# Redesigning a minibinder for a PatA-like protein

The target is a PatA-like N-terminal domain-containing protein from Cyanobacteriota.

Target sequence: MEITGQLLEFSLLNIFHFIEQFHQTGLLSLQPEPSDDSQLGKSCYLWFQAGGIVAIVEQLDNQHLLSMIDKRGWIAPELLNILSEPNGIEHPLGVELKTNGQLNAEQLQVLFHAQVIQPVCALFKLSRGHFSFNSQATLPKIEMTGLSLPVAEATLLGLRVLRDWKPFTAKLPTPSDILNKNVVAKPRFQLDAQERQVWELVNGKTSIEAIAKQLQQPLESIQQIAFRMKVVGLLGSVSTSLMSGETTEEIVTESGVGANGAAVANPSLVKNLVNLLNTKIV

Starting binder: SLEDEFLDALLDDDFWDSGYFDPDDKDVKRELRIRLRLLWRAFEGDDDARDRVRRAADRVDDYFDDD

The predicted pose of the binder on its target:
């Protein structure tokens, strides 16, 4: 299948959540509109495997990872030339090099950070341009370290460094919104210092505005922190019906879902749908 | 596939009759519609799959309040 559209129509976050939640494999091509930042105006290509980012390149010429390795001087140029030949590798290039003892895991992490983690963070500035996703595109083993970045982690990293929040202003939780923890025992992601402070104050009763006041931090900063924690599924909003209705429903559900005579949904279908919606975009 | 499971759930009358989602939850409505709009584009040329997407979108629009 191939999906095409405009970033004004579907945000990068919408596209990432779709690719992740449906475990898509393929090529996401981004053609940003030119801006004052010339780096944001260049085409960008993201390769996905089973919902995770495996490579980011600016040209589809199969030369990017080879060039990164060559620039660092870690591998003899003669060996790189052999591996770059047609049929030179059977597995991702990084896996081939690690298996042959030419690179270690730490060197692969350095390459992956430069190739994927740093570029994906810059992409969250994009609000305009054309996108296409092709699920029939063949994964480029020569561009792959063998590492993968989950979309949720990429999203968190990108939103932590985002400076211009104009594209998200209408989606930020309001000052009166009250948040609850979706993961009571421990967060699934490593929190930064500000996120930990917010996490400790989220209790299902304290508003965004109250958290900002207690931490003596700008309201907008707490709204942005809350937003990124919601997008990756760590926090949820408490609605007025949840404060009274959901608690009542849970007590009644414990005593008699089938007892009230209502139709009973297939629990497997409900669980699958809820799992597909665990990451909410406001 | 996960796409089929997603559409099966939205086309299941028992799911909607259970009232699992709050009809006033605009965030859930928006997330469901975003996924359905992307699936609609993904299924270009597949009339049967597009029919399922359209029917699922009608169920979402019928269940959730506009305001």
């Amino acid at each position: 299948m191939e999906i095409t559209g405009q970033l004004l129509e579907f945000s990068l976050l919408n596209i990432f959540h779709f690719i992740e939640q449906f475990h898509q494999t393929g090529l996401l091509s981004l053609q940003p509109e030119p801006s004052d930042d010339s780096q944001l105006g260049k085409s960008c290509y993201l390769w996905f495997q089973a919902g995770g980012i495996v490579a980011i390149v600016e040209q589809l010429d199969n030369q990017h990872l080879l060039s990164m390795i060559d620039k660092r001087g870690w591998i003899a140029p003669e060996l790189l030339n052999i591996l770059s030949e047609p049929n030179g590798i059977e597995h991702p290039l990084g896996v081939e090099l690690k298996t042959n003892g030419q690179l270690n895991a730490e060197q692969l992490q350095v390459l992956f950070h430069a190739q994927v983690i740093q570029p994906v963070c810059a992409l969250f500035k994009l609000s305009r341009g054309h996108f296409s996703f092709n699920s029939q595109a063949t994964l480029p083993k020569i561009e792959m370290t063998g590492l993968s970045l989950p979309v949720a982690e990429a999203t968190l990293l990108g939103l932590r460094v985002l400076r211009d929040w104009k594209p998200f202003t209408a989606k930020l939780p309001t000052p009166s919104d009250i948040l609850n923890k979706n993961v009571v025992a421990k967060p699934r992601f490593q929190l930064d210092a500000q996120e930990r402070q917010v996490w400790e104050l989220v209790n299902g009763k304290t508003s965004i505005e109250a958290i900002a006041k207690q931490l003596q931090q700008p309201l907008e900063s707490i709204q942005q922190i809350a937003f990124r924690m919601k997008v990756v599924g760590l926090l949820g909003s408490v609605s007025t019906s949840l404060m009274s209705g959901e608690t009542t429903e849970e007590i009644v559900t414990e005593s008699g879902v089938g007892a009230n005579g209502a139709a009973v949904a297939n629990p497997s279908l409900v669980k699958n749908l809820v799992n597909l919606l665990n990451t909410k975009i406001v | 596939s996960l796409e089929d499971e997603f559409l099966d759930a939205l086309l299941d009358d028992d799911f909607w009759d259970s009232g699992y989602f709050d009809p006033d939850d605009k965030d859930v409505k928006r997330e469901l519609r975003i996924r359905l709009r992307l699936l609609w584009r993904a299924f270009e040329g597949d009339d049967d799959a597009r029919d399922r997407v359209r029917r699922a979108a009608d169920r979402v629009d019928d269940y959730f309040d506009d305001d």

None of these binders has been made or tested, so every structure and binding effect is a computed prediction.

## Helix 3 and the target's aromatic patch

The first variant, R35Y/A42G/R50Q/D58R, improves predicted binding and becomes the incumbent, the design that further mutations build on. Binder Arg35 hydrogen-bonds to target Gln21 and touches Phe22. Tyrosine gives up that bond but lies against target His17, Phe18, Gln21 and Phe22, a patch that plausibly suits a ring. Binder Gly42 loosens contact with target Met1 and Ile3, and positions 50 and 58 make no lasting contact. Tyr35 is the likeliest contributor, though it is not tested alone.

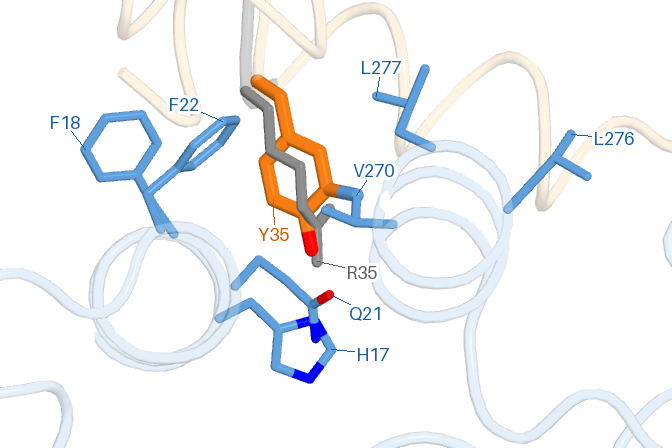
R35Y beside target His17, Phe18, Gln21 and Phe22, with the old side chain gray, the new one orange and target residues blue. Only one of the repeated predictions is pictured each time, with dashes for its possible hydrogen bonds; a bond that most other predictions lack is treated as absent in the text.

## Helix 2 and its neighbors

F15I/Y20M/V28Y ranks far lower than the incumbent. Binder Phe15 rests on target Leu273, which the smaller isoleucine only grazes. Met20 loses tyrosine's faint contacts, Tyr28 finds no partner, and the binder shifts. Losing the ring at 15 may matter, but these small changes hardly explain so large a drop.

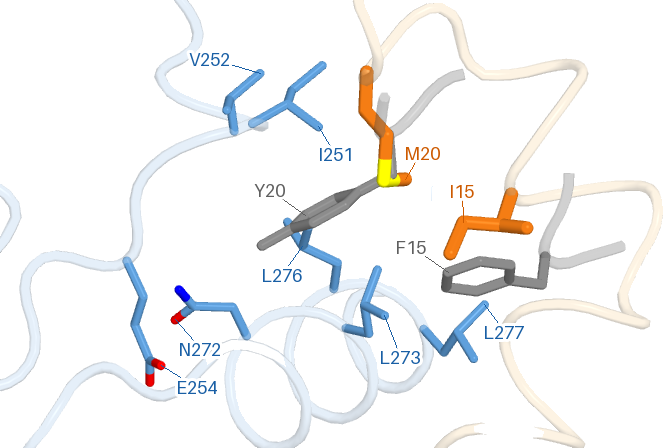
Y20M and F15I near target Asn272, Leu273 and Leu276.

With F15D/F21E/R41S, the modelled interaction gets much weaker. The binder moves, and its new carboxylates sit against target Leu269 and Val270, which cannot compensate a charge. Binder Ser41 keeps arginine's hydrogen bond to the backbone of target Thr4 but loses the salt bridge to Glu9 and the contact with Phe10. Either problem could be costly.

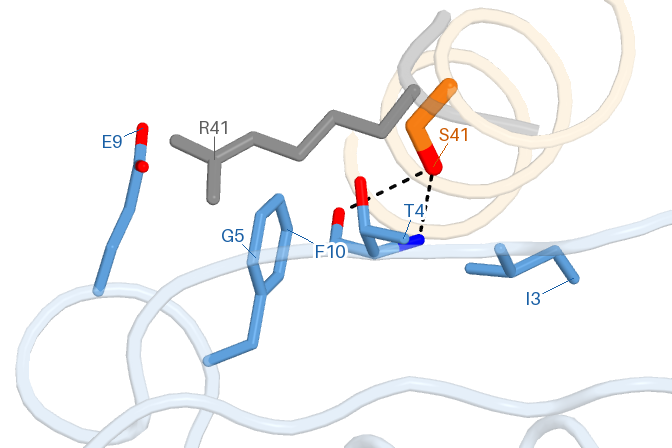
R41S beside target Thr4, Glu9 and Phe10.

L2K/F6K/F15Y/V28T is expected to reduce affinity sharply. In the incumbent, binder Leu2 and Phe6 both cover target Phe22, while Phe6 and Phe15 meet target Leu273. The variant has no reliable bound structure, but two lysines seem poorly suited to this greasy surface.

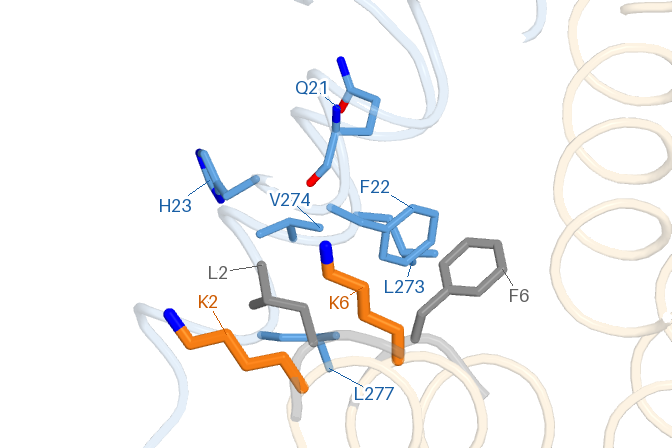
F6K and L2K laid onto the incumbent's pose near target Phe22, His23 and Leu273.

## Around target Phe10 and Leu273

Predicted binding is greatly reduced by L32Y/Y35F/L38M/R41L. The binder docks differently: Phe35 leaves the aromatic patch for target Phe10, Met38 reaches target Phe131, and Tyr32 brushes target Leu277. Binder Leu41 trades arginine's polar bonds for contacts that include target Met1, Ile3 and Phe18. Added hydrophobic contact apparently cannot replace the original arrangement.

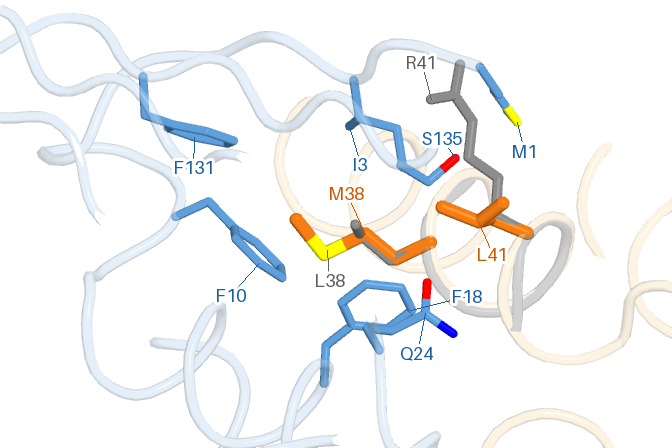
R41L and L38M near target Ile3, Phe10 and Phe18, with the old binder laid onto the new pose.

F15W/R37K/D46N ranks higher and is carried forward. Where binder Phe15 touches target Leu273, the larger tryptophan spans Val270 and Val274. Binder Lys37 stays on target Phe10 but lacks arginine's salt bridge to Glu9, and position 46 remains out of contact. The broader ring may supply the gain, and that particular salt bridge looks dispensable.

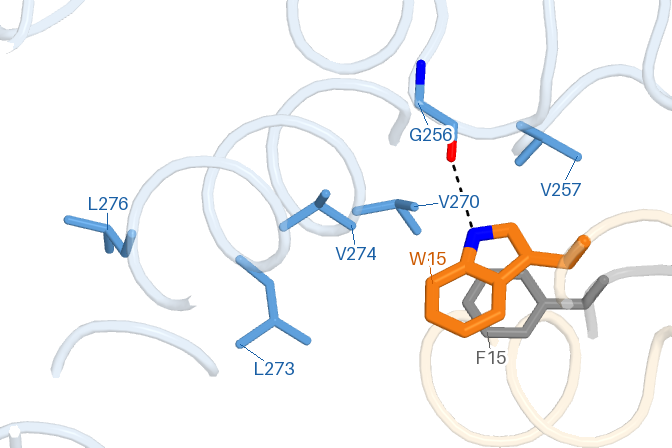
F15W beside target Val270, Leu273 and Val274.

L38M/L39A/R41Q makes the modelled interaction far weaker. No dependable pose emerges, so the clues come from the incumbent, where binder Leu38 nestles among target Ile3, Phe10 and Phe18, and binder Leu39 meets target Met1 and Phe18. Alanine would cover less of that surface, and neutral Gln41 cannot form a salt bridge with target Glu9.

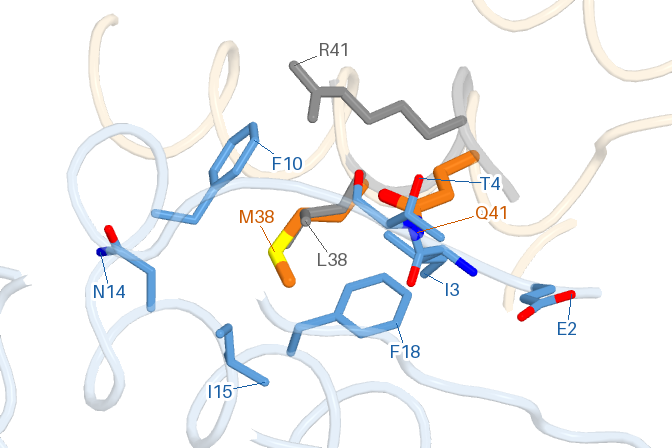
R41Q and L38M laid onto the incumbent's pose near target Thr4, Phe10 and Phe18.

## Helix 1 and the interface edges

For E3K/E5V/Y20F, predicted binding falls steeply. In the incumbent, binder Glu3 touches target Met1 and Phe22 and hydrogen-bonds to Gln24, while binder Glu5 has no steady partner. Tyr20 lies on target Val274 and makes a backbone hydrogen bond with Asn278, both of which phenylalanine could in principle keep. That casts suspicion on the charge reversal at 3, but the variant cannot be placed reliably enough to tell.

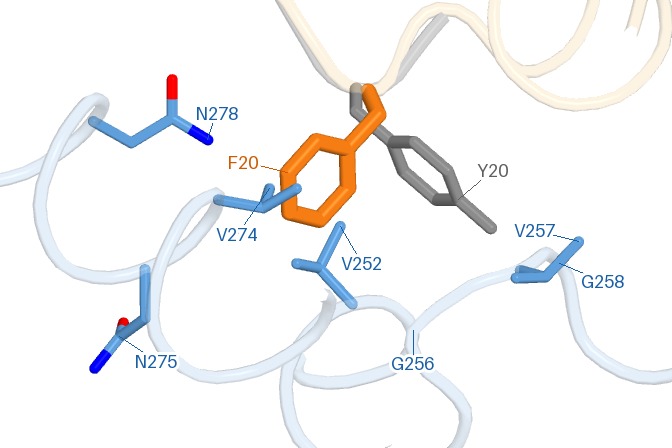
Y20F laid onto the incumbent's pose near target Val274 and Asn278.

L2I/D27R/E31K/K37S ranks much lower. The mutations alter binder Leu2's fit against target Phe22, His23 and Leu269, shorten the side chain resting on target Phe10, and turn two acids near the target's C-terminus positive. With the bound position uncertain, the cause remains open.

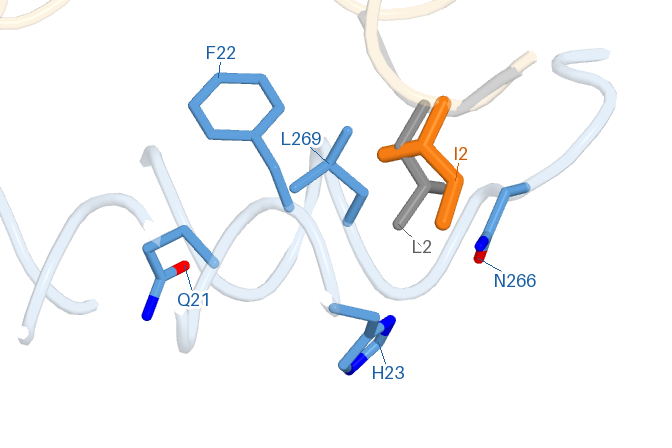
L2I laid onto the incumbent's pose near target Phe22, His23 and Leu269.

## The hydrophobic center

I34T/L38W/R41V is expected to reduce affinity greatly. Binder Trp38 reaches further across the target, adding Ile15, Ile19, Phe131 and Phe133. Meanwhile Thr34 loses target Asn14, Val41 loses the bonds to target Thr4 and Glu9, and the shifted binder lifts Leu2 off target Phe22 and His23. One residue's extra contacts seem to come at the expense of the wider fit.

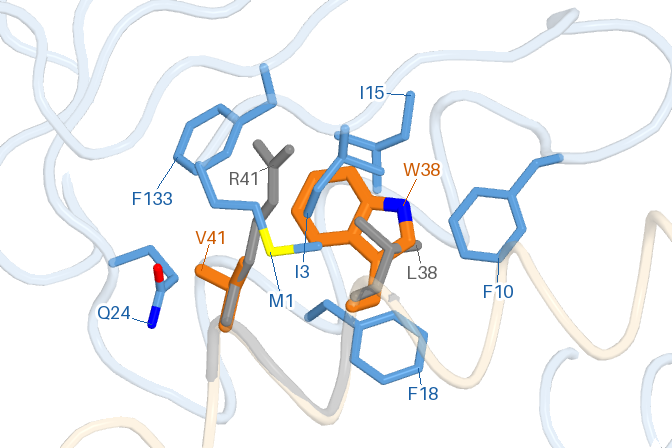
L38W and R41V near target Ile3, Phe10 and Phe18, with the old binder laid onto the new pose.

The modelled interaction gets far weaker with L2F/V28T/L38R. There is no trustworthy pose, but Arg38 would bring a charge among target Ile3, Phe10 and Phe18, a likely penalty. A bulkier Phe2 beside target Phe22 and a more polar Thr28 beside target Leu277 could add to it.

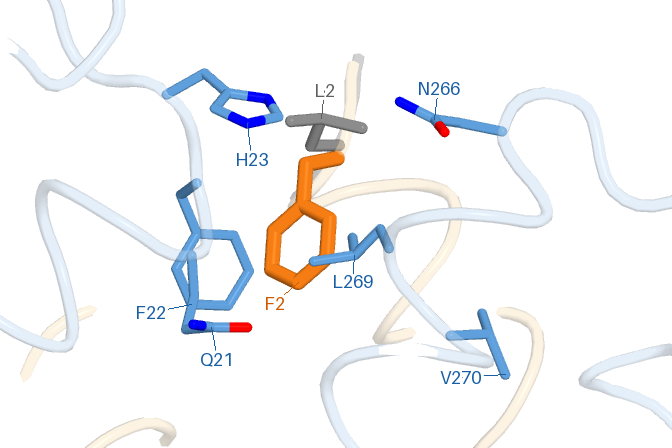
L2F laid onto the incumbent's pose near target Phe22, His23 and Leu269.

## Along helices 1 and 3

E5D/E31T/L32V leaves predicted binding essentially unchanged, so the incumbent stays. Binder positions 31 and 32 both lose target Leu277, which Asp5 only skims. Elsewhere, binder Asp27 gains a salt bridge to target Lys230 and Tyr35 a hydrogen bond to target His17, perhaps balancing the losses.

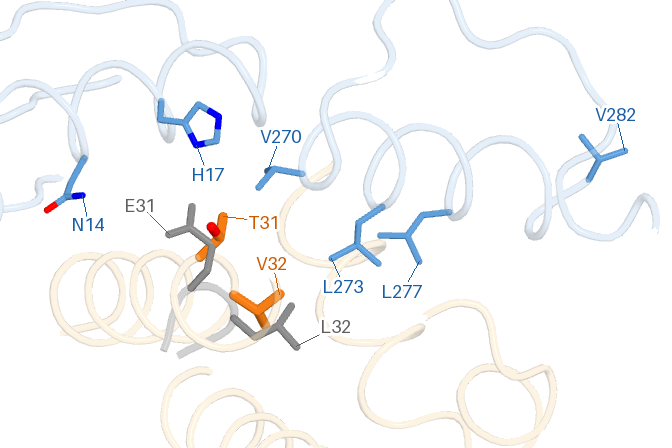
E31T and L32V near target His17, Leu277 and Val282.

E3M/F21L/R30E is expected to enhance affinity and becomes the incumbent. Binder Met3 gives up glutamate's hydrogen bond to target Gln24 but lies against Met1, Phe18, Phe22 and Gln24, a largely nonpolar site that should suit it. Leu21 moves from target Val274, Leu277 and Asn278 to Leu273, and Glu30 loses arginine's bond to the backbone of target Val282. The pose also shifts, bringing binder Leu2, Glu5 and Ala9 onto target Val270, Val274 and Leu273, respectively, so the gain may be shared.

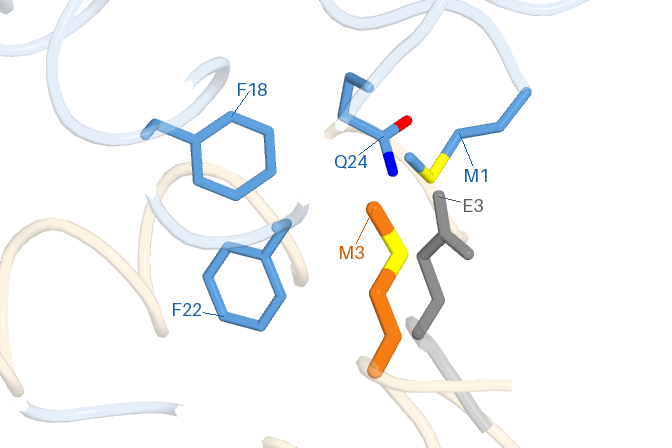
E3M beside target Met1, Phe18, Phe22 and Gln24.

W15F/S18A/D22S/E31T ranks about level and is not kept. As the binder shifts, position 15 moves from target Leu273 and Leu276 to Val270, Thr31 loses glutamate's hydrogen bond to target His17, and positions 18 and 22 shed only glancing contacts. New contacts, such as binder Leu32 on target Leu277, may compensate.

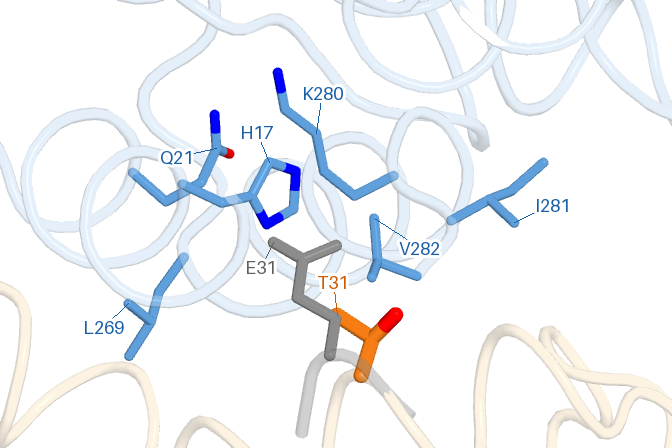
E31T near target His17, Leu269 and Lys280.

With E5R/V28I/L39M/R41V, predicted binding is sharply reduced. The binder adopts a different pose: Arg5 loses target Val274 and Asn278, Ile28 leaves target Leu269, and Met39 swaps target Phe18 for Phe22. Val41 touches target Met1 and Ile3 but lacks arginine's polar bonds, again suggesting that they help position helix 3.

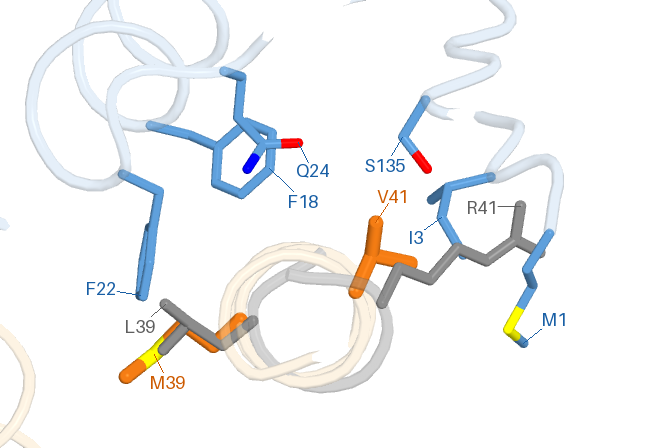
R41V and L39M near target Met1, Ile3 and Phe22, with the old binder laid onto the new pose.

## The whole interface

The best design combines R35Y/A42G/R50Q/D58R, F15W/R37K/D46N and E3M/F21L/R30E. It ranks far higher than the start, and its interface is predicted with confidence.

Final binder: SLMDEFLDALLDDDWWDSGYLDPDDKDVKEELRIYLKLLWRGFEGNDDAQDRVRRAARRVDDYFDDD

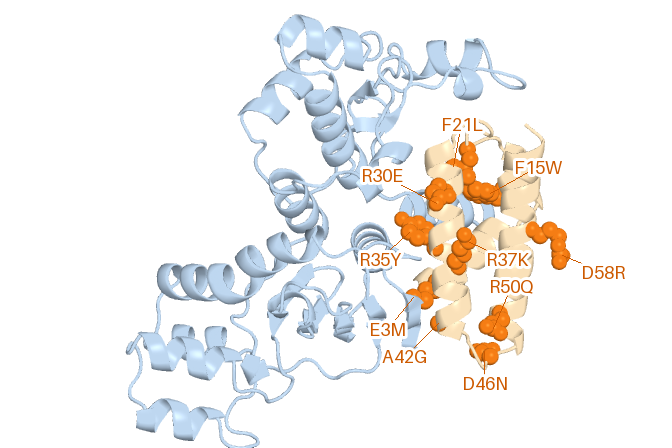
The final complex, with the target pale blue, the binder pale orange and side chains that differ from the start as orange spheres.

The predictions favor a hydrophobic face with a polar anchor. On binder helix 3, that means Tyr35 against target His17, Phe18 and Phe22, leucines at 38 and 39 around target Phe18, and Arg41 linking target Glu9 and the Thr4 backbone. On helix 1, nonpolar Leu2, Met3 and Phe6 surround target Phe22. At binder position 15, tryptophan or phenylalanine suits the target's C-terminal helix, while positions 31 and 32 tolerate smaller side chains.

The predictions disfavor new charges at binder positions 2, 6, 15 and 38, and extra bulk that displaces the binder. Every variant replacing Leu2, Tyr20, Leu38, Leu39 or Arg41 ranks far lower. Those mutations always come with others, so no single one is shown to be responsible, but keeping these residues is the better-supported choice.